The target is a transcription-repair coupling factor from Gammaproteobacteria.

Target sequence: MEMLEQAVEALKEGKEPSLDDLLREQTEVELRIPALLPEDYIPDINTRLSLYKRIASVGNDGQLTELKVELIDRFGPLPDATKNLLEVSKIKLSAANIKVDKVEAHEKGGFIEFYPDADINPMYLVKLLQTEPQKYAMDGPTKIKFMQSLVDRRDRINFVHNLIERFAQNRAA

Starting nanobody, numbered sequentially along the chain: QVQLQESGGGLVQAGGSLRLSCAASGSISDIFILTWYRQAPGKQREWVATMYSGYVNNYASSVEGRFTLSRDNAKNTVYLQMNSLKPEDTAVYYCNLKDSNGNYWGQGTQVTVSS

The two are predicted to dock like this:
């Protein structure tokens, strides 16, 4: 989902998008998995575009849960790609909350890159690097790489979400 | 409250060496992240190297193999040894310290490398 689409949706609702909100909603999550609303699930392209914009515009887990219920009620059981889309959106919310700029993951690992002003807890970060040096490494001042097999797409989603939540739970005071 | 003081900058010919110091004057945690940045006139501030307490040091690709971080625990000082200096290393060098208590910046030290 594009930040521009979020700004367009705000304008359609008669709202003016905040520059700070637009910048914070630029968190990019790339898990290299199918994450979409399939045409055979929702045939009408205008409906899919509207739903993509609504999913990209959620501000919390409650709104995302309401969207999930609506999708099931209107179109039936979620396809796998749509489950993934909702999981990616949930990861975006958690990542934005701790000032993550970008998350990328693939079959052999990935990285989390924080904004420069993120309050990364040195105690937690150093603990990961010291205790699991074959699994975590730094690439620059704000990018932590993780190295492990993430071939299974469910494991990849869960690993990324869990790691972000651990950083959130250990945020600097 | 921690205050950081950079020192060791100066004028040096290409191929030469300098050692920068970042000294902390105050109580810092045993666990910290200390980063050197540099900024040339008219350019964006750029990452140079980071020391993580109890972990391997990390370097920008442009300085790897030439710059080395080291620490003197007794003096609360981190050093950046800069060897094989090039004119493109010319910049004001800043140190940044993050620990459990805060995020601190020094005033910077000028490094000028003449060809």
């Amino acid at each position: 989902m594009e930040m521009l689409e979020q700004a367009v949706e705000a304008l359609k609702e008669g709202k003016e998008p905040s520059l700070d909100d637009l910048l914070r909603e630029q968190t990019e999550v790339e898990l290299r998995i199918p994450a979409l609303l399939p045409e055979d699930y929702i045939p009408d392209i205008n409906t899919r575009l509207s739903l993509y914009k609504r999913i990209a515009s959620v501000g919390n887990d409650g709104q995302l849960t309401e969207l999930k219920v609506e999708l099931i009620d209107r179109f039936g059981p979620l396809p796998d790609a749509t489950k993934n889309l909702l999981e990616v959106s949930k990861i975006k919310l958690s990542a934005a909350n701790i000032k993550v700029d970008k998350v990328e993951a693939h079959e052999k690992g990935g990285f989390i890159e924080f904004y420069p002003d993120a309050d990364i807890n040195p105690m937690y970060l150093v603990k990961l690097l010291q205790t699991e040096p074959q699994k975590y490494a730094m690439d620059g001042p704000t990018k932590i790489k993780f190295m492990q097999s993430l071939v299974d797409r469910r494991d990849r989603i869960n690993f990324v979400h869990n790691l972000i939540e651990r950083f959130a739970q250990n945020r600097a005071a | 409250q921690v205050q950081l003081q950079e020192s060791g900058g100066g004028l040096v010919q290409a191929g030469g060496s300098l050692r920068l110091s970042c000294a902390a004057s105050g109580s810092i945690s045993d666990i910290f992240i200390l980063t050197w940045y540099r900024q040339a006139p008219g350019k964006q501030r750029e990452w140079v190297a980071t020391m993580y307490s109890g972990y391997v040091n990390n370097y920008a690709s442009s300085v790897e193999g030439r710059f080395t971080l080291s620490r003197d625990n007794a003096k609360n000082t981190v050093y950046l040894q800069m060897n094989s200096l090039k004119p493109e290393d010319t910049a004001v060098y800043y140190c940044n310290l993050k620990d459990s208590n805060g995020n601190y910046w020094g005033q910077g030290t000028q490094v000028t490398v003449s060809s």

All structures and binding effects here are computed predictions, not experimental findings.

## Trial 1

Q: What is the predicted binding outcome of Y55L in the nanobody's CDR2 with S100L in CDR3?

A: A large reduction, so the starting design stays the baseline. There, Tyr55 packs against target Leu129 and Ser100 grazes target Pro122. The variant has no reliable pose. Leucine may be too small to replace the ring, but the two mutations cannot be separated.

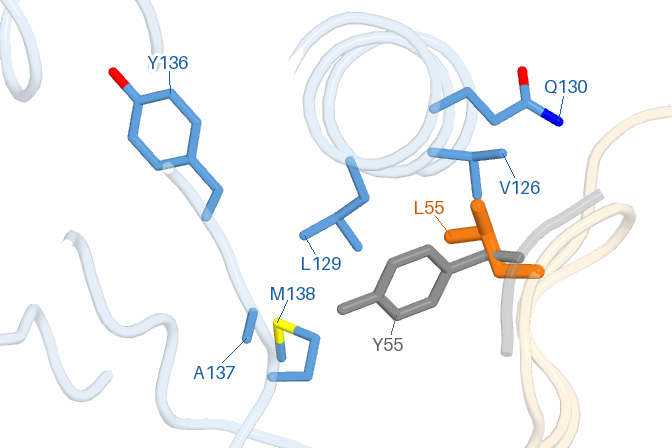
Y55L near target Leu129 and Met138, with the old side chain gray, the new one orange and target residues blue. Throughout, dashed lines are the polar contacts of just the one model drawn; the description keeps to bonds found in a majority of the models.

## Trial 2

Q: Is the CDR2 variant S53H/N58Q predicted to bind worse than the baseline?

A: No, better, and it becomes the baseline. Gln58 keeps Asn58's hydrogen bond to the backbone of target Met138 and also packs against that residue, plausibly thanks to its extra methylene. His53 loses Ser53's backbone bond to target Gln130 and only brushes Val126. Elsewhere, binder Tyr55 gains packing and a hydrogen bond with target Met138, and binder Thr35 settles against target Pro141.

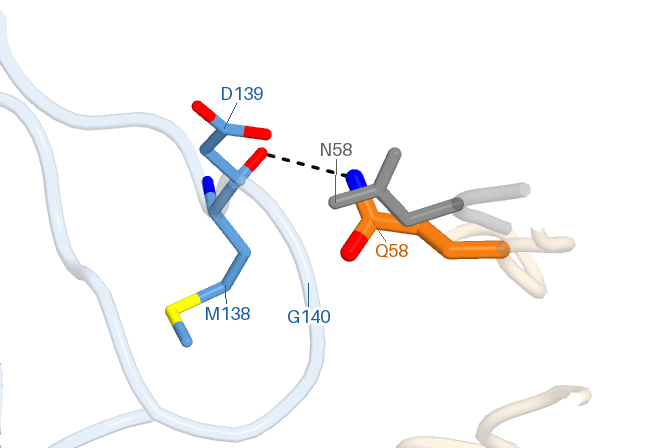
N58Q beside target Met138, Asp139 and Gly140.

## Trial 3

Q: Predict the consequence of I31G in CDR1 and K98L in CDR3 for target engagement.

A: Probably much weaker engagement. Baseline Ile31 packs against target Pro122, Met123 and Val126, while Lys98 hydrogen-bonds to the backbone of target Pro116. The variant cannot be placed with confidence. Glycine removes a hydrophobic side chain and may loosen the loop, while leucine cannot make lysine's side-chain bond.

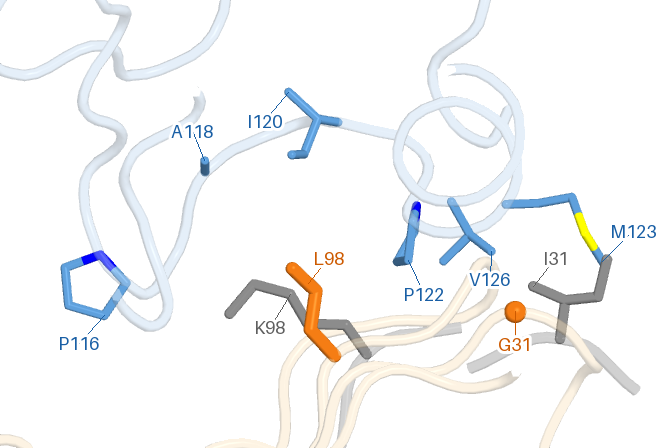
K98L and I31G with target Pro116, Ile120, Pro122 and Met123.

## Trial 4

Q: With Q58S in CDR2 and D99E in CDR3, does the modelled binder become less sticky?

A: Yes, far less. Baseline Gln58 bonds to and packs against target Met138, whereas Asp99 only skims target Ile120, Pro122 and Ala172. No dependable pose emerges. Serine may be too short to reach Met138, though the longer acid at 99 could also contribute.

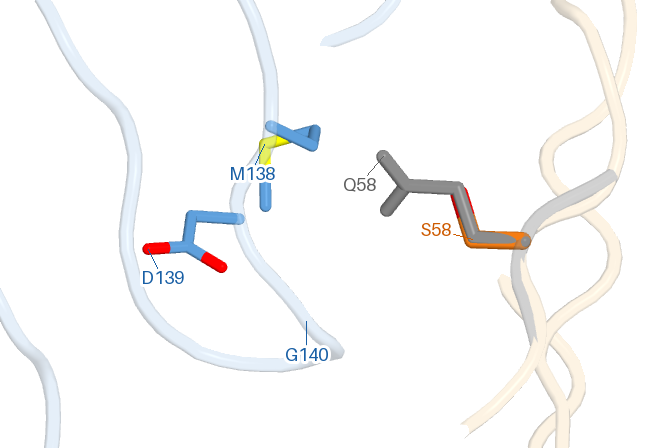
Q58S, laid onto the baseline's pose, near target Met138 and Gly140.

## Trial 5

Q: What is the computed outcome of H53L and Y55F in CDR2 with S100D in CDR3?

A: A large drop in predicted binding. In the baseline, His53 grazes target Val126, Tyr55 packs on target Leu129 and Met138 and bonds to the latter's backbone, and Ser100 shares a backbone bond with target Ala173. The variant's placement is uncertain. Phenylalanine lacks tyrosine's hydrogen-bonding hydroxyl and aspartate adds charge, so several causes are possible.

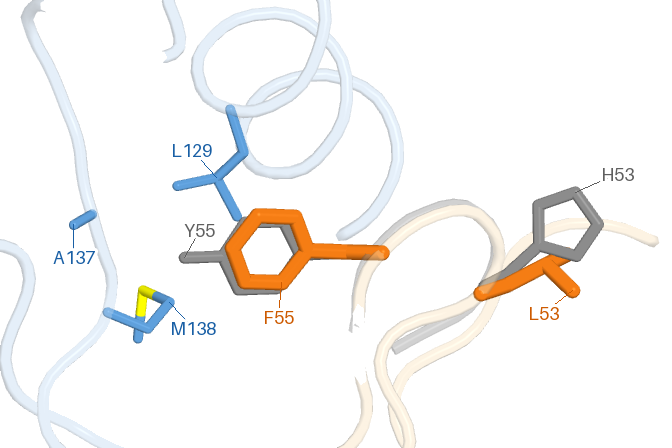
Y55F and H53L, laid onto the baseline's pose, with target Leu129 and Met138.

## Trial 6

Q: Is the CDR1 variant I31L/I33W expected to bind worse than the baseline?

A: Yes, much worse. Both isoleucines pack against target Pro122, and Ile31 also reaches Met123 and Val126. The variant finds no convincing pose. Both replacements are hydrophobic, which suggests a problem of shape, perhaps crowding by the bulky tryptophan.

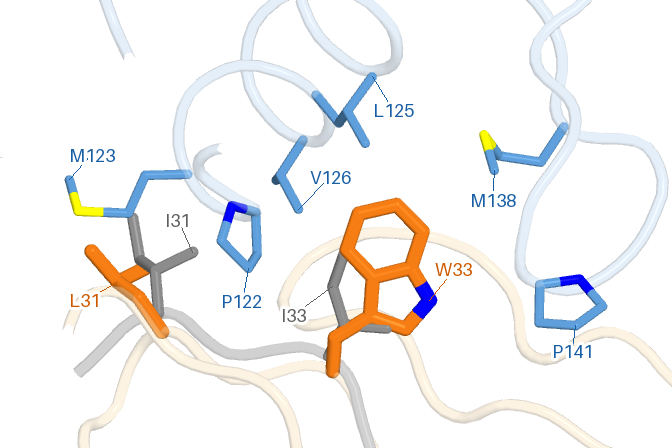
I33W and I31L around target Pro122, Met123 and Val126.

## Trial 7

Q: Predict how G54M in CDR2 and S100G in CDR3 affect engagement.

A: Probably much weaker engagement. Met54 keeps Gly54's backbone bond to target Gln130 but adds no packing. Gly100 loses Ser100's backbone bond to target Ala173, leaving faint contacts with Pro122, Ala172 and Ala173. Moving a glycine from one loop to another may disturb both, since the contacts alone hardly explain so large a drop.

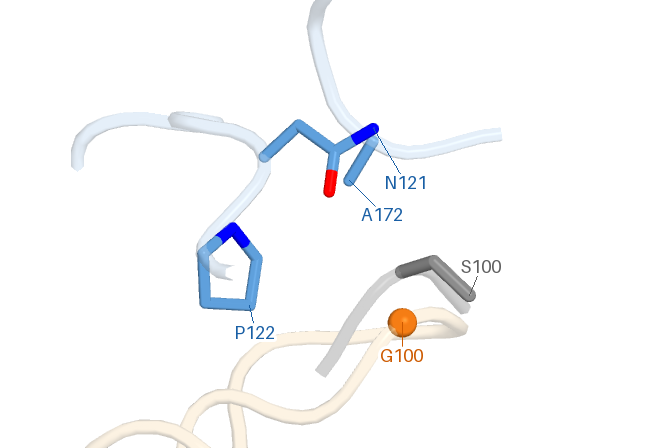
S100G near target Asn121, Pro122 and Ala172.

## Trial 8

Q: Do I31V in CDR1, Q58N in CDR2 and K98Y in CDR3 make the modelled binder less sticky?

A: Yes, far less. The mutations shorten Ile31, which lies on target Pro122, Met123 and Val126, and Gln58, which lies on target Met138. They also put a large ring where Lys98 bonds to target Pro116. With no trustworthy pose, lost reach cannot be told apart from crowding.

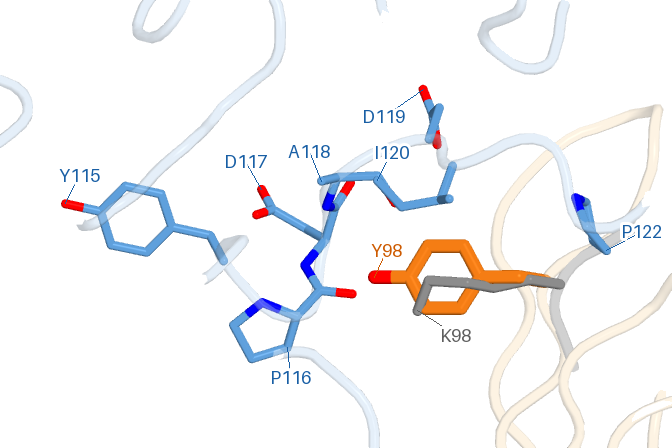
K98Y, laid onto the baseline's pose, near target Pro116, Asp119 and Ile120.

## Trial 9

Q: What is the predicted binding outcome of D99N and S100N in CDR3?

A: A reduction. Asp99's light contacts with target Ile120, Pro122 and Ala172 shrink to Pro122 alone for Asn99. Asn100 gives up Ser100's backbone bond to target Ala173 and merely skirts several residues, including Pro122 and Met123. A polar amide may be a poor match for those nonpolar neighbors.

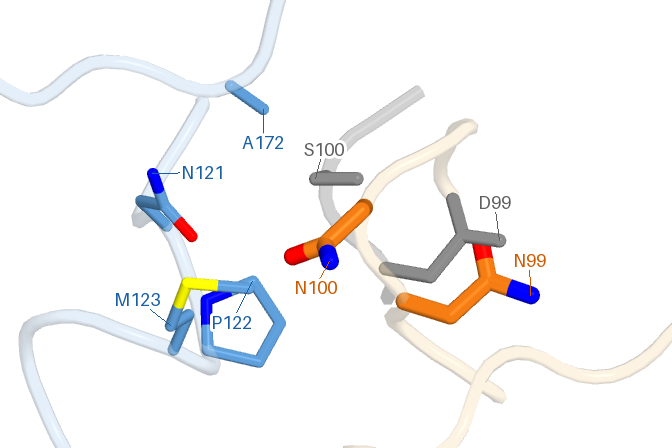
S100N and D99N beside target Asn121, Pro122, Met123 and Ala172.

## Trial 10

Q: Is the variant with F32M and I33V in CDR1 and Y55W in CDR2 predicted to bind worse?

A: Yes, much worse. In the baseline, Phe32 brushes target Pro122, Ile33 packs against it, and Tyr55 engages target Leu129 and Met138. The variant's position is unresolved. Valine may fall short of Pro122, and tryptophan may not reproduce tyrosine's fit and hydrogen bond.

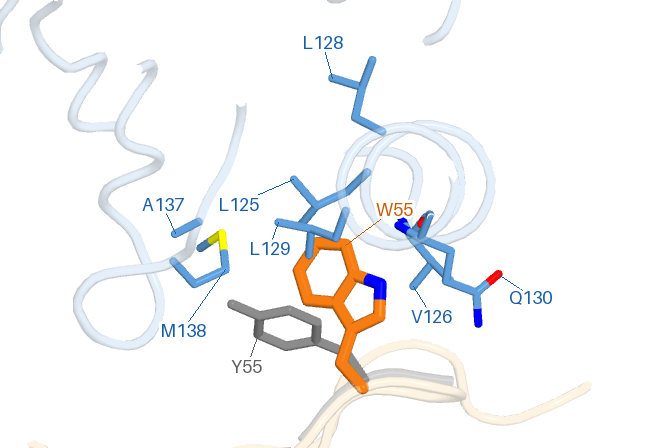
Y55W, laid onto the baseline's pose, near target Leu129 and Met138.

## Trial 11

Q: Predict the consequence of I33V and T35D in CDR1 with K98P in CDR3.

A: Probably much weaker engagement. Baseline Ile33 and Thr35 rest on target Pro122 and Pro141 respectively, and Lys98 bonds to target Pro116. No credible pose results. Aspartate brings charge to a nonpolar contact and proline constrains the CDR3 backbone, so either could compound the trimming of Ile33.

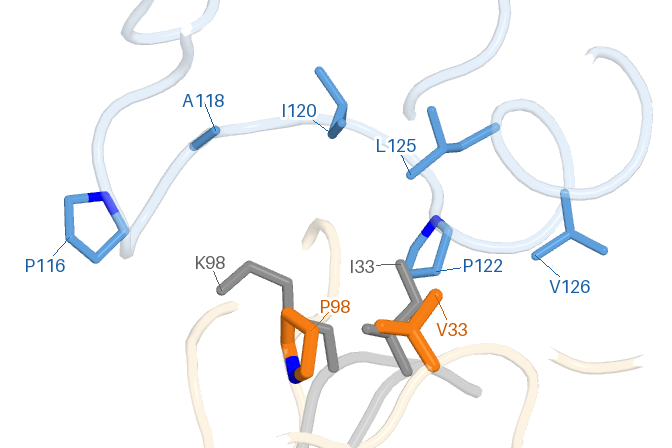
K98P and I33V with target Pro116, Pro122 and Leu125.

## Trial 12

Q: With D99R, N101D and N103D in CDR3, is the binder expected to be less sticky?

A: Yes, less sticky. Asp103 loses Asn103's hydrogen bond to the backbone of target Pro116, plausibly because a carboxylate cannot donate one. Asp101 loses Asn101's slight contact with target Ala173, and Arg99 only grazes target Pro122. Binder Thr35 and Ser100 also lose their holds on target Pro141 and Ala173. New contacts from binder Ile33 to target Leu125 and from His53 to target Gln130 apparently do not compensate.

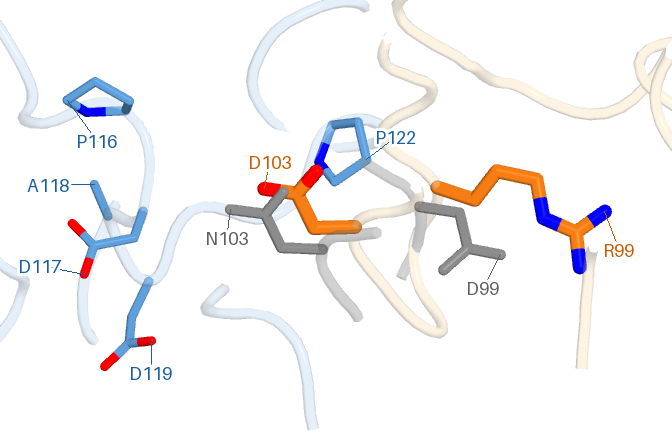
N103D and D99R near target Pro116, Asp117 and Pro122.

## Trial 13

Q: What is the predicted binding outcome of I31V in CDR1 with Q58N in CDR2?

A: A reduction. Val31 retains Ile31's packing on target Pro122, Met123 and Val126. Asn58 keeps the bond to target Met138 but loses Gln58's packing, and binder Thr35 slips off target Pro141, hinting that length matters at 58. Trial 8 differs only by K98Y and fares much worse against the same baseline, suggesting that tyrosine is a liability at 98.

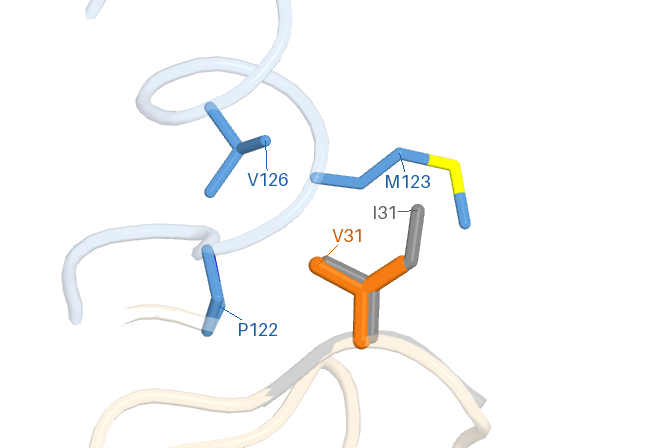
I31V against target Pro122, Met123 and Val126.

## Trial 14

Q: Is the variant with F32Y in CDR1, T50V in CDR2 and S100L in CDR3 predicted to bind worse?

A: No, better, and all three mutations enter the baseline. Phe32 only brushes target Pro122, but Tyr32 packs on Pro122 and Met123. Val50 turns Thr50's marginal contact into packing on target Gly140 and Pro141, although binder Tyr37 loses its packing on Pro141. Leu100 trades Ser100's backbone bond to target Ala173 for packing on Met123. Better coverage of nonpolar surface likely explains the shared gain. S100L also appears in trial 1, so it is evidently not harmful in every setting.

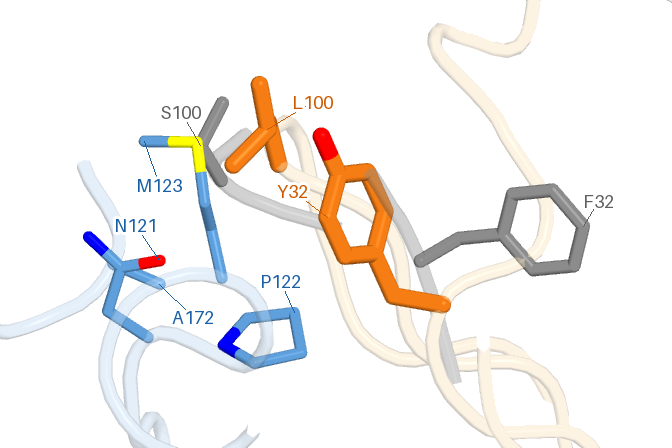
S100L and F32Y beside target Pro122 and Met123.

## Trial 15

Q: Predict the consequence of Y32V and I33T in CDR1 with D99I in CDR3.

A: Probably much weaker engagement. Val32 still packs on target Pro122 and Met123, and Ile99, like Asp99, only grazes Pro122. The clearest change is that Thr33 has no stable contact, whereas Ile33 packs on Pro122. A smaller, more polar side chain seems ill-suited there, though it is not tested alone.

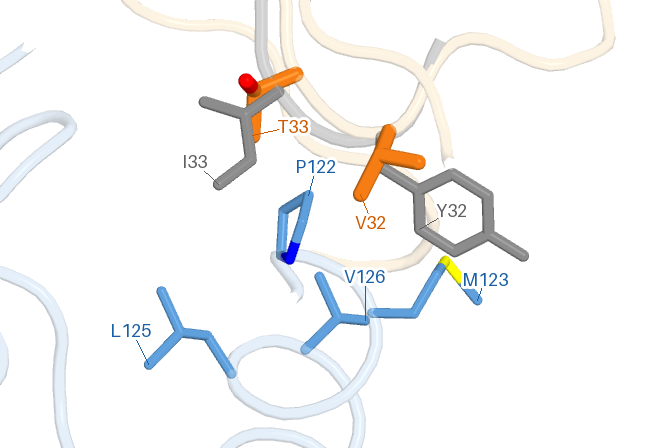
Y32V and I33T near target Pro122, Met123 and Leu125.

## Trial 16

Q: Do T35E in CDR1 and Y52L in CDR2 make the modelled binder less sticky?

A: Yes, far less. Baseline Thr35 packs on target Pro141, while Tyr52 packs on target Met138 and bonds to the backbone of Gly140. The variant lacks a well-defined pose. Leucine has neither ring nor hydroxyl, and glutamate may bury a charge beside the proline.

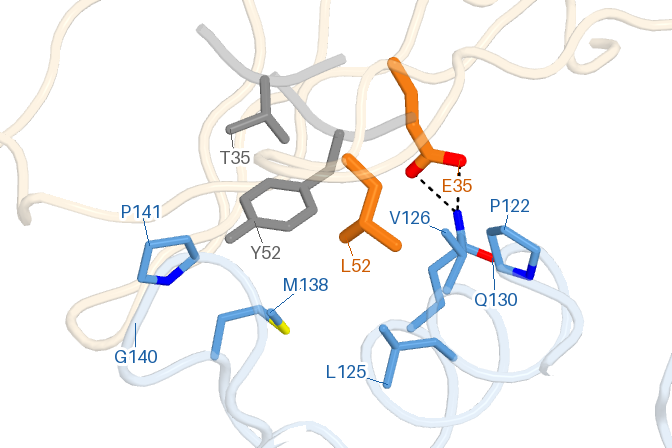
Y52L and T35E with target Met138, Gly140 and Pro141.

## Trial 17

Q: What is the predicted binding outcome of I31A in CDR1 with K98L in CDR3?

A: An improvement, giving a new baseline. Ile31 has no stable contact in the trial 14 design, whereas Ala31 packs on target Pro122 and Met123. Leu98 exchanges Lys98's bond to target Pro116 and packing on Pro122 for packing on Asp119 and Ile120. Binder Asn103 gains packing on target Asp117 and a bond to the backbone of Ala118. The contrast with trial 3, which shares K98L, may reflect alanine versus glycine or the mutations adopted in between.

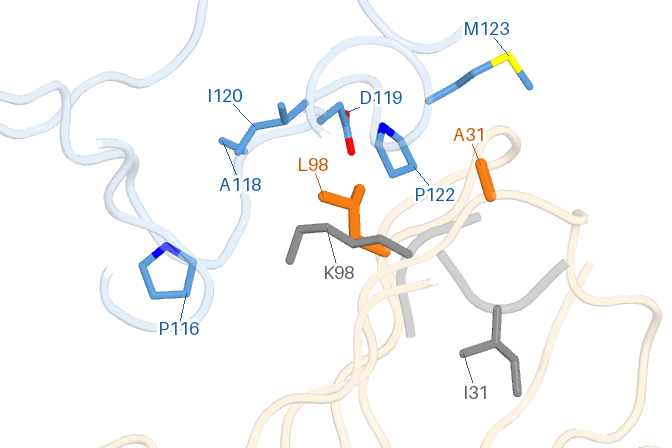
K98L and I31A with target Asp119, Ile120, Pro122 and Met123.

## Trial 18

Q: Is the variant with Q58N in CDR2 and L100S in CDR3 predicted to bind worse than the baseline?

A: Yes, worse. Gln58 bonds to the backbones of target Met138 and Gly140 and packs on Met138, but Asn58 keeps only the Gly140 bond. Ser100 replaces Leu100's packing on target Pro122 and Met123 with glancing contacts. Binder Leu98 also loses target Asp119, and Asn103 loses target Asp117 and Ala118, suggesting that the CDR3 contacts support one another.

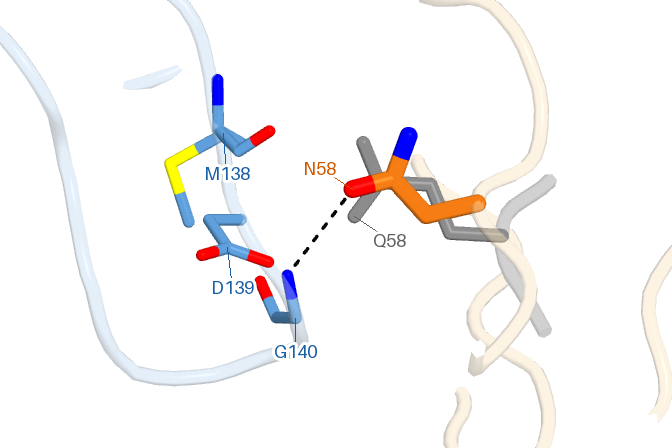
Q58N beside target Met138, Asp139 and Gly140.

## The resulting design

The best design comes from trial 17 and carries I31A, F32Y, T50V, S53H, N58Q, K98L and S100L. It is predicted to bind far better than the start, with a confidently modelled interface.

Final sequence: QVQLQESGGGLVQAGGSLRLSCAASGSISDAYILTWYRQAPGKQREWVAVMYHGYVNQYASSVEGRFTLSRDNAKNTVYLQMNSLKPEDTAVYYCNLLDLNGNYWGQGTQVTVSS

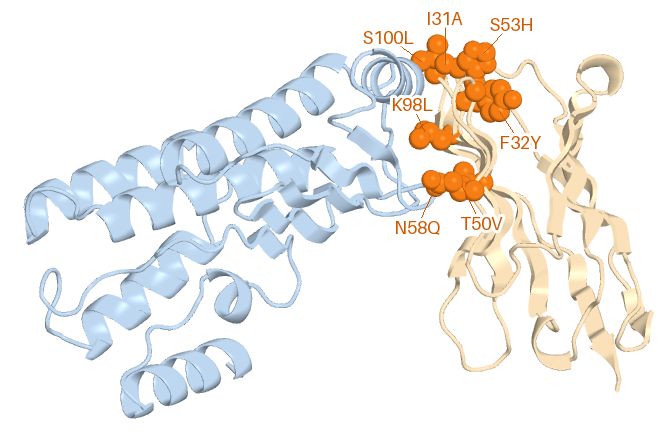
The final complex, with the target pale blue, the binder pale orange and side chains that differ from the start as orange spheres.

## What the predictions favor

On target Pro122 and Met123, the predictions favor nonpolar side chains of fitting size: binder Ala31, Ile33 and Leu100. Around target Met138, Gly140 and Pro141, they favor side chains that both pack and hydrogen-bond to backbone, namely binder Tyr52, Tyr55 and Gln58, with Thr35, Val50 and framework Trp47 supplying further packing. Binder Tyr55 also covers target Leu129, and Gly54's backbone bonds to target Gln130. Along the target loop from Pro116 to Ile120, they favor packing by binder Leu98 and framework Trp105, with the Asn103 amide as a hydrogen-bond donor.

The predictions argue against replacing binder Ile33, Tyr52 or Tyr55, shortening Gln58, placing acids at 35 or 103, or putting tyrosine or proline at 98. Because every trial combines mutations, most of these preferences are inferences that may depend on the surrounding sequence.